Engineer: The target is an acyl dehydratase from Stappia: MADAGPVFTVGDRLLSGNARHLPARDIEAYADASGDRNPIHLDDSAAQGVGLPGSIVHGMLVMGQFEAALCAWRAGLTIQTLQTRFLRPLPVGATIHVEGRIAKVLDARSAIVRLSVRDDEGHTICVGDATVSV

The starting nanobody, numbered sequentially along its chain: QVQLVESGGGSVQAGGSLRLSCAASGVVSSLNTMGWFRQAPGKQREFVAAIKIRTGDTYYADSVKGRFTITRDNAKNTMYLQMDSLKPEDTAVYYCNAISKEDEYTFTMYWGQGTQVTVSS

Predicted starting complex, target first:
């Protein structure tokens, strides 16, 4: 069926169906793949030495959760830009949820999606604005 | 705002070489990292290579180590990917990617429109 109704509607929601667990082994694998082996991600004592409660997940790994959720939500979606503001460090071992909604329709083929990552205690870890198109 | 424009894609036989270019324009002073991703039909976008702007450090996916080389021309804000010993498995749309650091907690990720690389056996 080739019904050409609107592609994007303000208020349409993205909800991750499953929580994402981020154990230390996944952080180590990301560090190897990305080359970002800053000890604040791998060693609790190093993180504590700079004022963190313990080791934390890479910001770029958390930012990647937005990309994954967007692509799973709409087939053929292209992400043009993704701006992310980090509000809280995310401890290694945490579980997160990705949420989003269309905040603005730019034209027939593009929109701004407002996104957030929350932990399972309800804290907002980061927020994002993605410019997407089809 | 940063605009990324890829070029250099095309068709080549297995064992051949291609060189991709990505020119960055706009507000480029806060760029932190540039890199390449690729996406074959029906597959997820995967990391290929990256270069840190300040240090020049380079990073590669295991599947391309020893075959691909990322470089950057600071004066032209242009990044290159030299792809040697190409395999049919390298067939994909290649996307330029950049990350700007707006402040300590705010990052913006930008994507180009992609350039097709086709490797035939």
């Amino acid at each position: 069926m080739a019904d050409a109704g609107p592609v994007f509607t303000v208020g349409d929601r993205l909800l991750s169906g499953n929580a994402r667990h981020l154990p230390a082994r996944d952080i180590e694998a990301y560090a190897d793949a990305s080359g970002d082996r800053n000890p604040i991600h791998l060693d609790d004592s190093a993180a504590q030495g700079v004022g963190l409660p313990g080791s934390i997940v890479h910001g770029m790994l958390v930012m990647g959760q937005f990309e994954a959720a967007l692509c799973a939500w709409r087939a053929g979606l292209t992400i043009q830009t993704l701006q992310t503001r980090f509000l809280r460090p995310l401890p290694v071992g945490a579980t997160i949820h990705v949420e989003g909604r269309i905040a603005k329709v730019l034209d027939a083929r593009s929109a701004i999606v407002r996104l957030s990552v929350r932990d399972d205690e309800g804290h907002t870890i980061c927020v994002g604005d993605a410019t997407v198109s089809v | 705002q940063v605009q990324l424009v890829e070029s250099g894609g095309g068709s080549v036989q297995a064992g051949g070489s291609l060189r991709l270019s990505c020119a960055a324009s706009g507000v480029v002073s806060s760029l932190n990292t540039m890199g390449w991703f690729r996406q074959a039909p029906g597959k997820q976008r995967e990391f290929v290579a990256a270069i840190k702007i300040r240090t020049g450090d380079t990073y590669y996916a295991d599947s391309v180590k020893g075959r691909f080389t990322i470089t950057r021309d600071n004066a032209k804000n242009t990044m290159y990917l030299q792809m040697d010993s190409l395999k049919p498995e390298d067939t994909a749309v290649y996307y330029c990617n950049a990350i700007s650091k707006e402040d300590e907690y705010t990052f913006t990720m930008y994507w180009g429109q992609g350039t097709q690389v086709t490797v035939s056996s």

Analyst: Every structure and binding outcome here is a prediction from modelling, not a measurement.

Engineer: If we make T106Q and T108S in the binder's CDR3, does binding suffer?

Analyst: Yes, predicted binding suffers badly. Thr106 hydrogen-bonds to target Arg85, Thr108 to target Gln83, and both rest against Gln83. The variant has no reliable placement. Threonine's branching favors extended strands, which may matter, but neither mutation can be blamed alone.

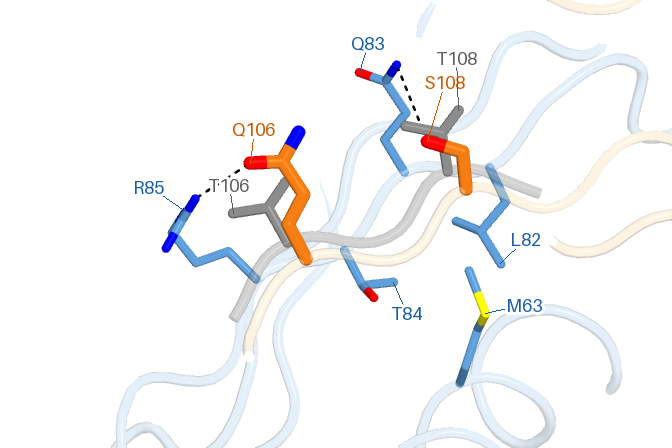
T106Q and T108S near Gln83 and Arg85, with old side chains gray, new ones orange and target residues blue. Only one of the repeated predictions is pictured each time, with dashes for its possible hydrogen bonds; the text counts only contacts that most of the models share.

Engineer: Quick sanity check on Y59L in CDR2 with I99L in CDR3: gain, loss or wash?

Analyst: A predicted gain, making this the incumbent. Leu59 keeps tyrosine's contact with target Ser34 but loses Gly35. Leu99 touches target Met63 as well as Met60, which isoleucine already reaches. Leucine may fit those greasy helix residues better, though the mutations share the credit.

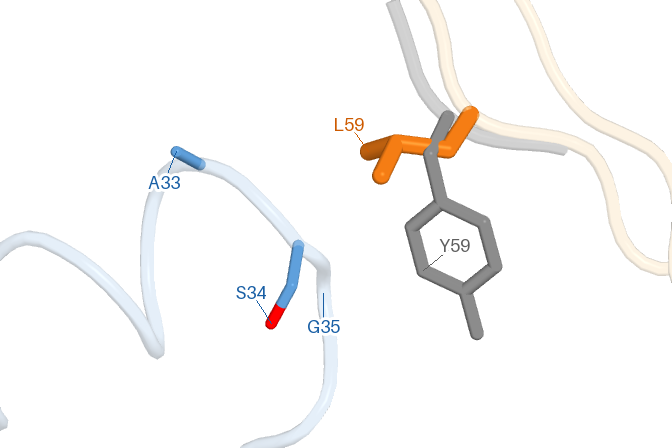
Y59L beside target Ala33, Ser34 and Gly35.

Engineer: How does F107H in CDR3 alter recognition of the target?

Analyst: Predicted recognition worsens sharply. Phe107 lies against target Met60, Met63 and Phe86, with a backbone hydrogen bond to Thr84. Histidine keeps that bond and Phe86, but loses the methionines, and the binder shifts. A polar ring probably suits this hydrophobic patch poorly.

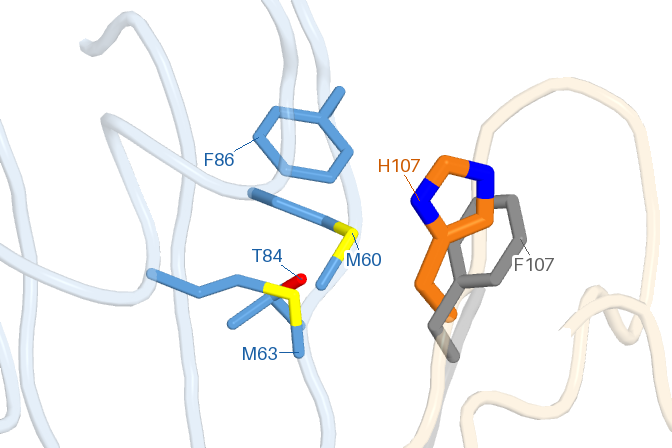
F107H with target Met60, Met63, Thr84 and Phe86.

Engineer: Would F107N hurt binding?

Analyst: Yes, binding is predicted to weaken. Asparagine retains target Met63 and the Thr84 backbone bond but gives up Met60 and Phe86. A small amide seems a poor substitute for the ring.

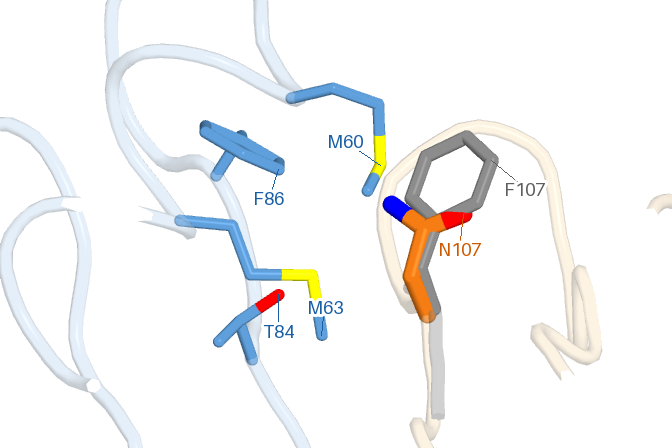
F107N among target Met60, Met63, Thr84 and Phe86.

Engineer: Y105I with Y110R, both in CDR3: gain, loss or wash?

Analyst: A computed gain, and both carry forward. Ile105 preserves tyrosine's backbone bond to target Phe86. Arg110 only grazes target Gln80 and Thr81, whereas tyrosine sits against Thr81. Binder Thr106 now nestles against target Arg85. Isoleucine's preference for strands might help, but its effect isn't isolated.

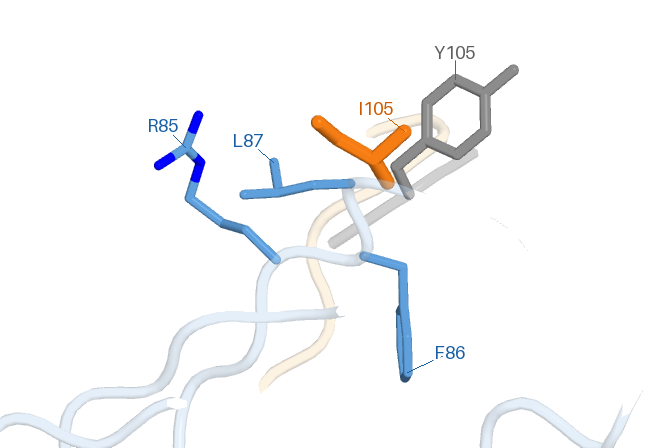
Y105I near target Arg85, Phe86 and Leu87.

Engineer: What do I105M and T108L do to recognition?

Analyst: It worsens in the model. Met105 keeps the backbone bond to target Phe86. Leu108 touches target Gln83 but has no hydroxyl to hydrogen-bond with it, and binder Thr106 loses its packing on Arg85. The missing bond is a plausible cost, though either mutation could contribute.

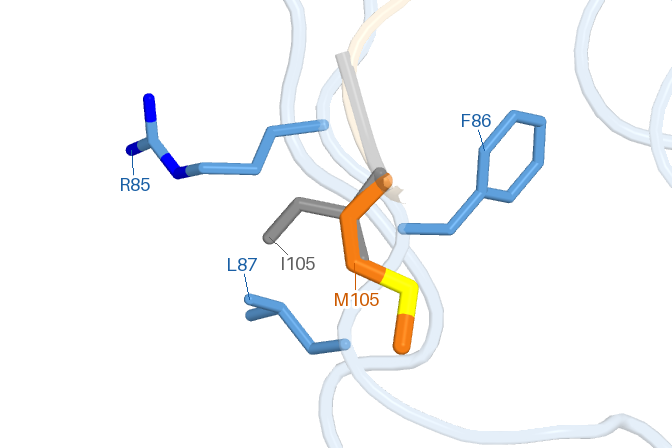
I105M alongside target Arg85, Phe86 and Leu87.

Engineer: With L59N and I105P, would binding suffer?

Analyst: Yes, severely, by prediction. The binder docks differently, with Asn59 leaving target Ser34 to hydrogen-bond to the backbone of Gly49. Pro105 touches target Phe86 but loses the backbone bond. Proline has no amide hydrogen, so it may disrupt strand pairing, though Asn59 could matter too.

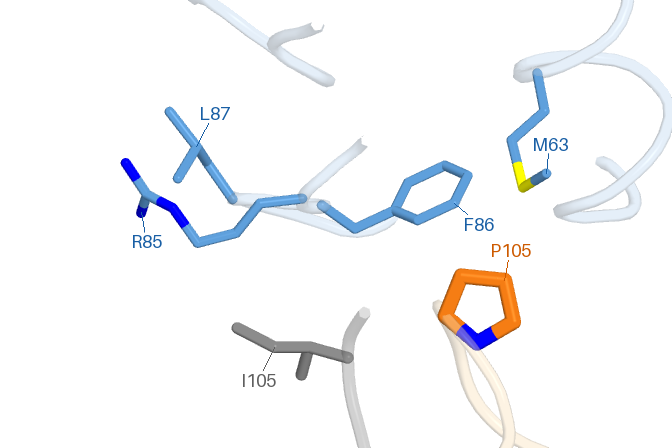
I105P with target Arg85, Phe86 and Leu87.

Engineer: Is F107L a gain, a loss or a wash?

Analyst: A predicted wash, so Phe107 stays. In this incumbent the ring contacts target Met60 and Phe86. Leucine swaps Met60 for Met63, keeping Phe86 and the Thr84 backbone bond. Another sizeable hydrophobe apparently suffices in this sequence.

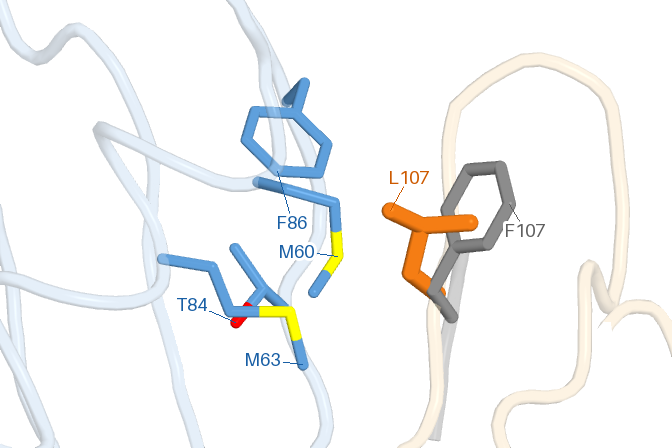
F107L amid target Met60, Met63, Thr84 and Phe86.

Engineer: How do L59Y and T106Y change recognition?

Analyst: Predicted recognition falls steeply, with no trustworthy pose. In the incumbent, Leu59 meets target Ser34, and Thr106 lies against Gln83 and Arg85. Since the starting design accommodates Tyr59, the bulky ring at 106 is the likelier culprit.

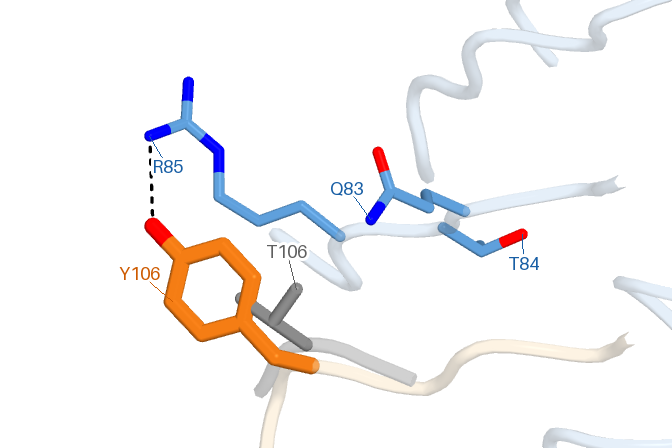
T106Y by target Gln83, Thr84 and Arg85.

Engineer: If we make M109K in CDR3, does binding suffer?

Analyst: No, predicted binding improves, giving a new incumbent. Lysine keeps methionine's contact with target Met63 and its backbone bond to Leu82, and adds packing and a salt bridge with Glu67. Binder Trp111, in the framework, also regains contact with Glu67. Lysine likely fits because its hydrocarbon stem covers the methionine while its charged tip reaches the acid.

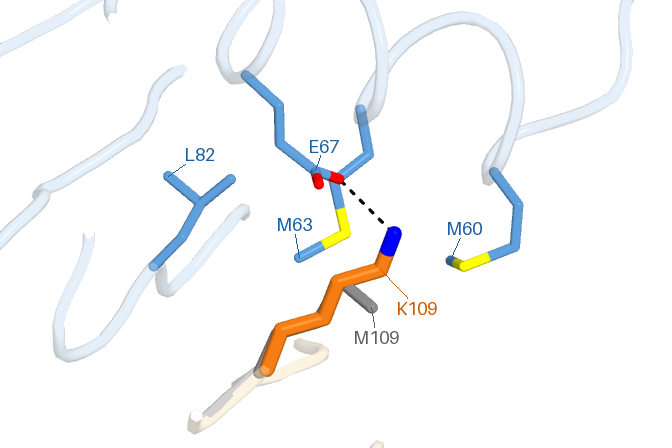
M109K with target Met63, Glu67 and Leu82.

Engineer: Quick check on T106K: gain, loss or wash?

Analyst: A large predicted loss, with no dependable placement. Threonine fits against target Gln83 and Arg85. Lysine could be repelled by that arginine, but the uncharged replacements also appear in poor variants, so losing a compact, branched residue may matter more.

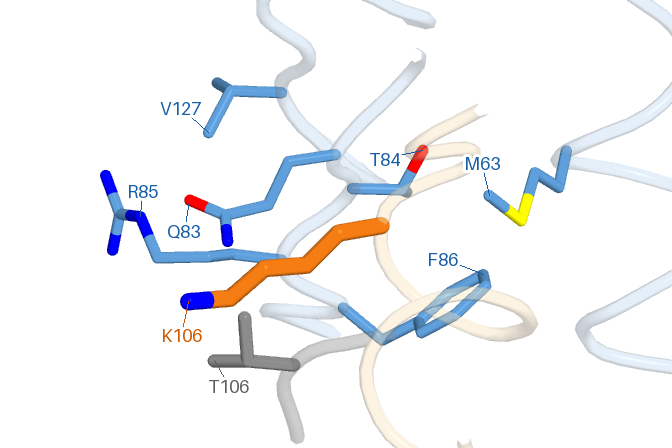
T106K overlaid on the earlier design's pose, near target Gln83 and Arg85.

Engineer: How does I105E affect recognition?

Analyst: It is predicted to deteriorate greatly, and the model finds no convincing pose. Ile105 bonds to target Phe86 through its backbone, which glutamate could also do, so the contacts don't explain this. Having target Arg85 nearby doesn't guarantee that an acid helps.

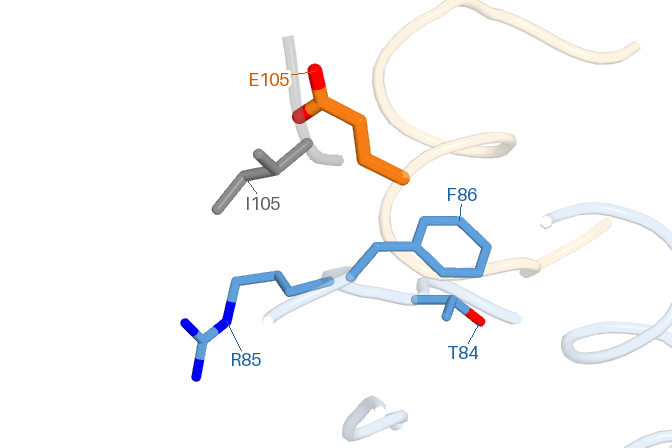
I105E laid onto the earlier design's pose, by target Arg85 and Phe86.

Engineer: Would binding suffer with E102Y in CDR3?

Analyst: Yes, heavily in the prediction, and the binder's placement becomes uncertain. Glu102 merely brushes target Gln83, too little to account for that. An effect on the loop's shape is one guess.

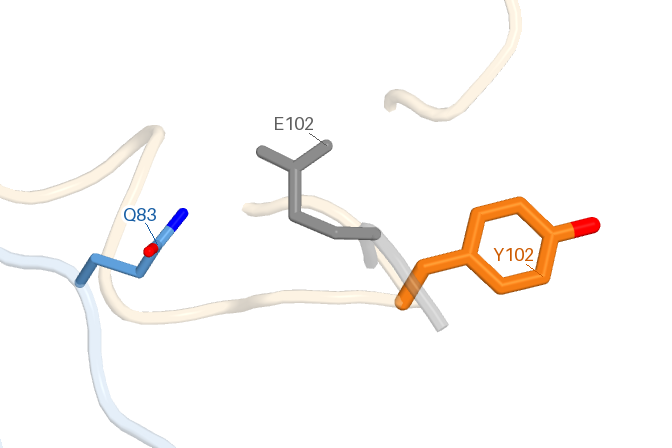
E102Y superimposed on the earlier design's pose, near target Gln83.

Engineer: And T108A: gain, loss or wash?

Analyst: A large computed loss, leaving no credible pose. Alanine lacks both threonine's branching and the hydroxyl that bonds to target Gln83. The serine variant keeps a hydroxyl and also fares badly, so both features may count, though that variant changes position 106 too.

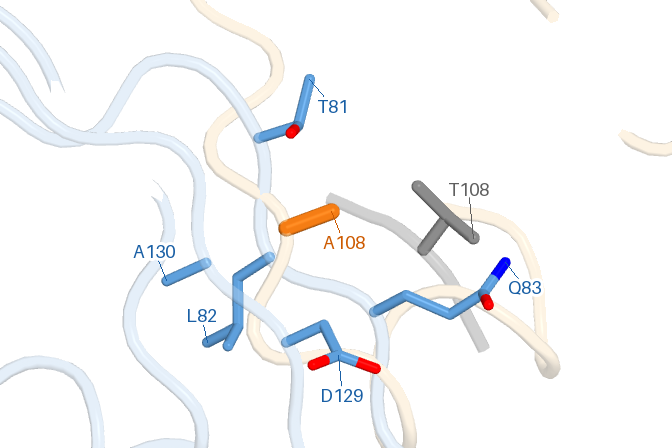
T108A placed on the earlier design's pose, by target Thr81, Leu82 and Gln83.

Engineer: How do F107A and K109I alter recognition?

Analyst: Modelled recognition is far worse. The backbone bonds to target Thr84 and Leu82 survive, and both new residues touch Met63. But Ala107 loses target Met60 and Phe86, Ile109 cannot form the Glu67 salt bridge, and binder Trp111 loses Glu67 too. Backbone pairing alone seems insufficient.

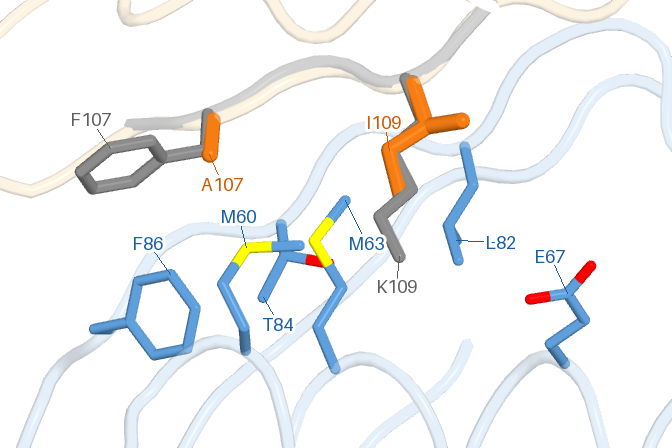
F107A and K109I with target Met60, Met63, Glu67 and Phe86.

Engineer: Does I105V cost any binding?

Analyst: No, predicted binding holds about steady, and Ile105 stays. Valine keeps the backbone bond to target Phe86, although binder Thr106 no longer lies against Arg85. Valine is branched and hydrophobic like isoleucine, which may explain the tolerance.

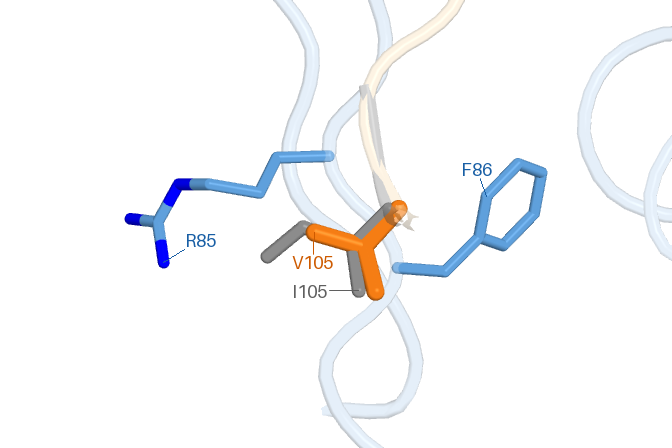
I105V next to target Arg85 and Phe86.

Engineer: L99I with K109G: gain, loss or wash?

Analyst: A large predicted loss, without a reliable pose. Leu99 touches target Met60, as isoleucine does in the starting design. Glycine is more suspect, since it removes the side chain meeting target Met63 and Glu67 and may loosen the strand paired with Leu82.

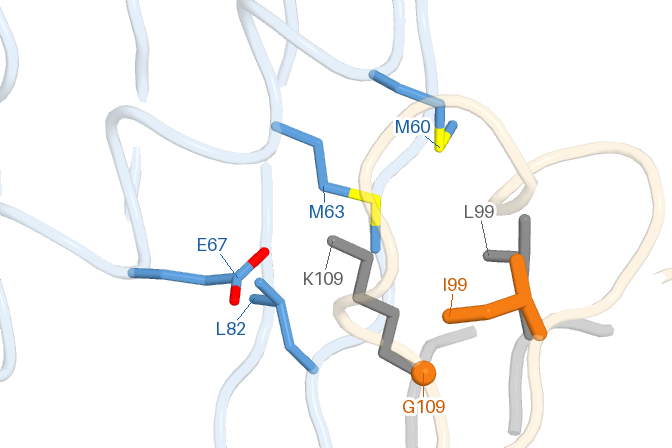
L99I and K109G mapped onto the earlier design's pose, near target Met60, Met63 and Glu67.

Engineer: How does F107L alter recognition now that the incumbent has Lys109?

Analyst: Predicted recognition worsens drastically, with no pose the model trusts. Phe107 again contacts target Met60 and Phe86, and the contacts don't show why a swap tolerated with Met109 is so costly here. Tolerance may depend on neighbors, or the prediction may be fragile.

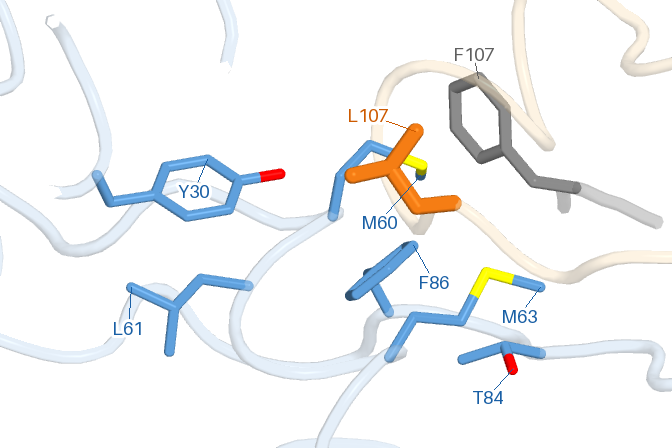
F107L set onto the earlier design's pose, among target Met60, Met63 and Phe86.

Engineer: Which design is best overall?

Analyst: The incumbent carrying Y59L, I99L, Y105I, M109K and Y110R, with a confidently modelled interface and far better predicted binding than the start: QVQLVESGGGSVQAGGSLRLSCAASGVVSSLNTMGWFRQAPGKQREFVAAIKIRTGDTLYADSVKGRFTITRDNAKNTMYLQMDSLKPEDTAVYYCNALSKEDEITFTKRWGQGTQVTVSS

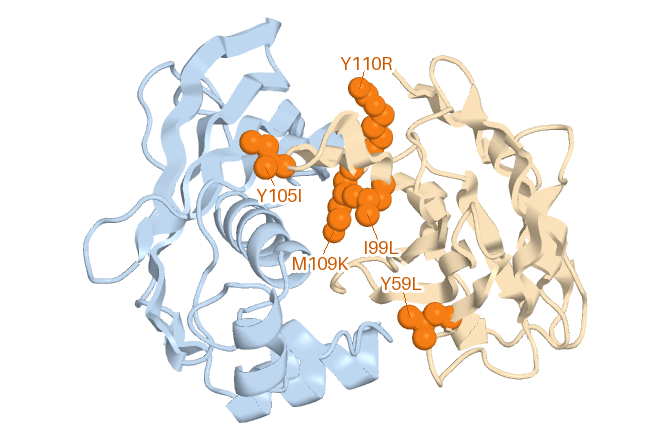
The final complex, with the target pale blue, the binder pale orange and side chains that differ from the start as orange spheres.

Engineer: What does this target want from a binder?

Analyst: The predictions favor an extended strand, with binder residues 105, 107, 109 and 111 making backbone bonds to target Phe86, Thr84, Leu82 and Gln80. Along it they favor isoleucine or valine at 105, threonine at 106 against target Gln83 and Arg85, and threonine at 108 bonding to Gln83. Phenylalanine at 107 covers target Met60 and Phe86, while lysine at 109 spans Met63 and Glu67. Trp111, never varied, rests against target Glu67 and Ile79.

Leu59, Leu99 and Arg110 meet target Ser34, Met60 and Thr81 respectively, but each arrives in a paired change, so their individual value is uncertain.

The predictions argue against polar or tiny residues at 107, replacing either threonine, glutamate or proline at 105, tyrosine at 102, and giving up the salt bridge at 109, though some of that evidence comes from paired mutations. Even leucine at 107 is a risk alongside Lys109.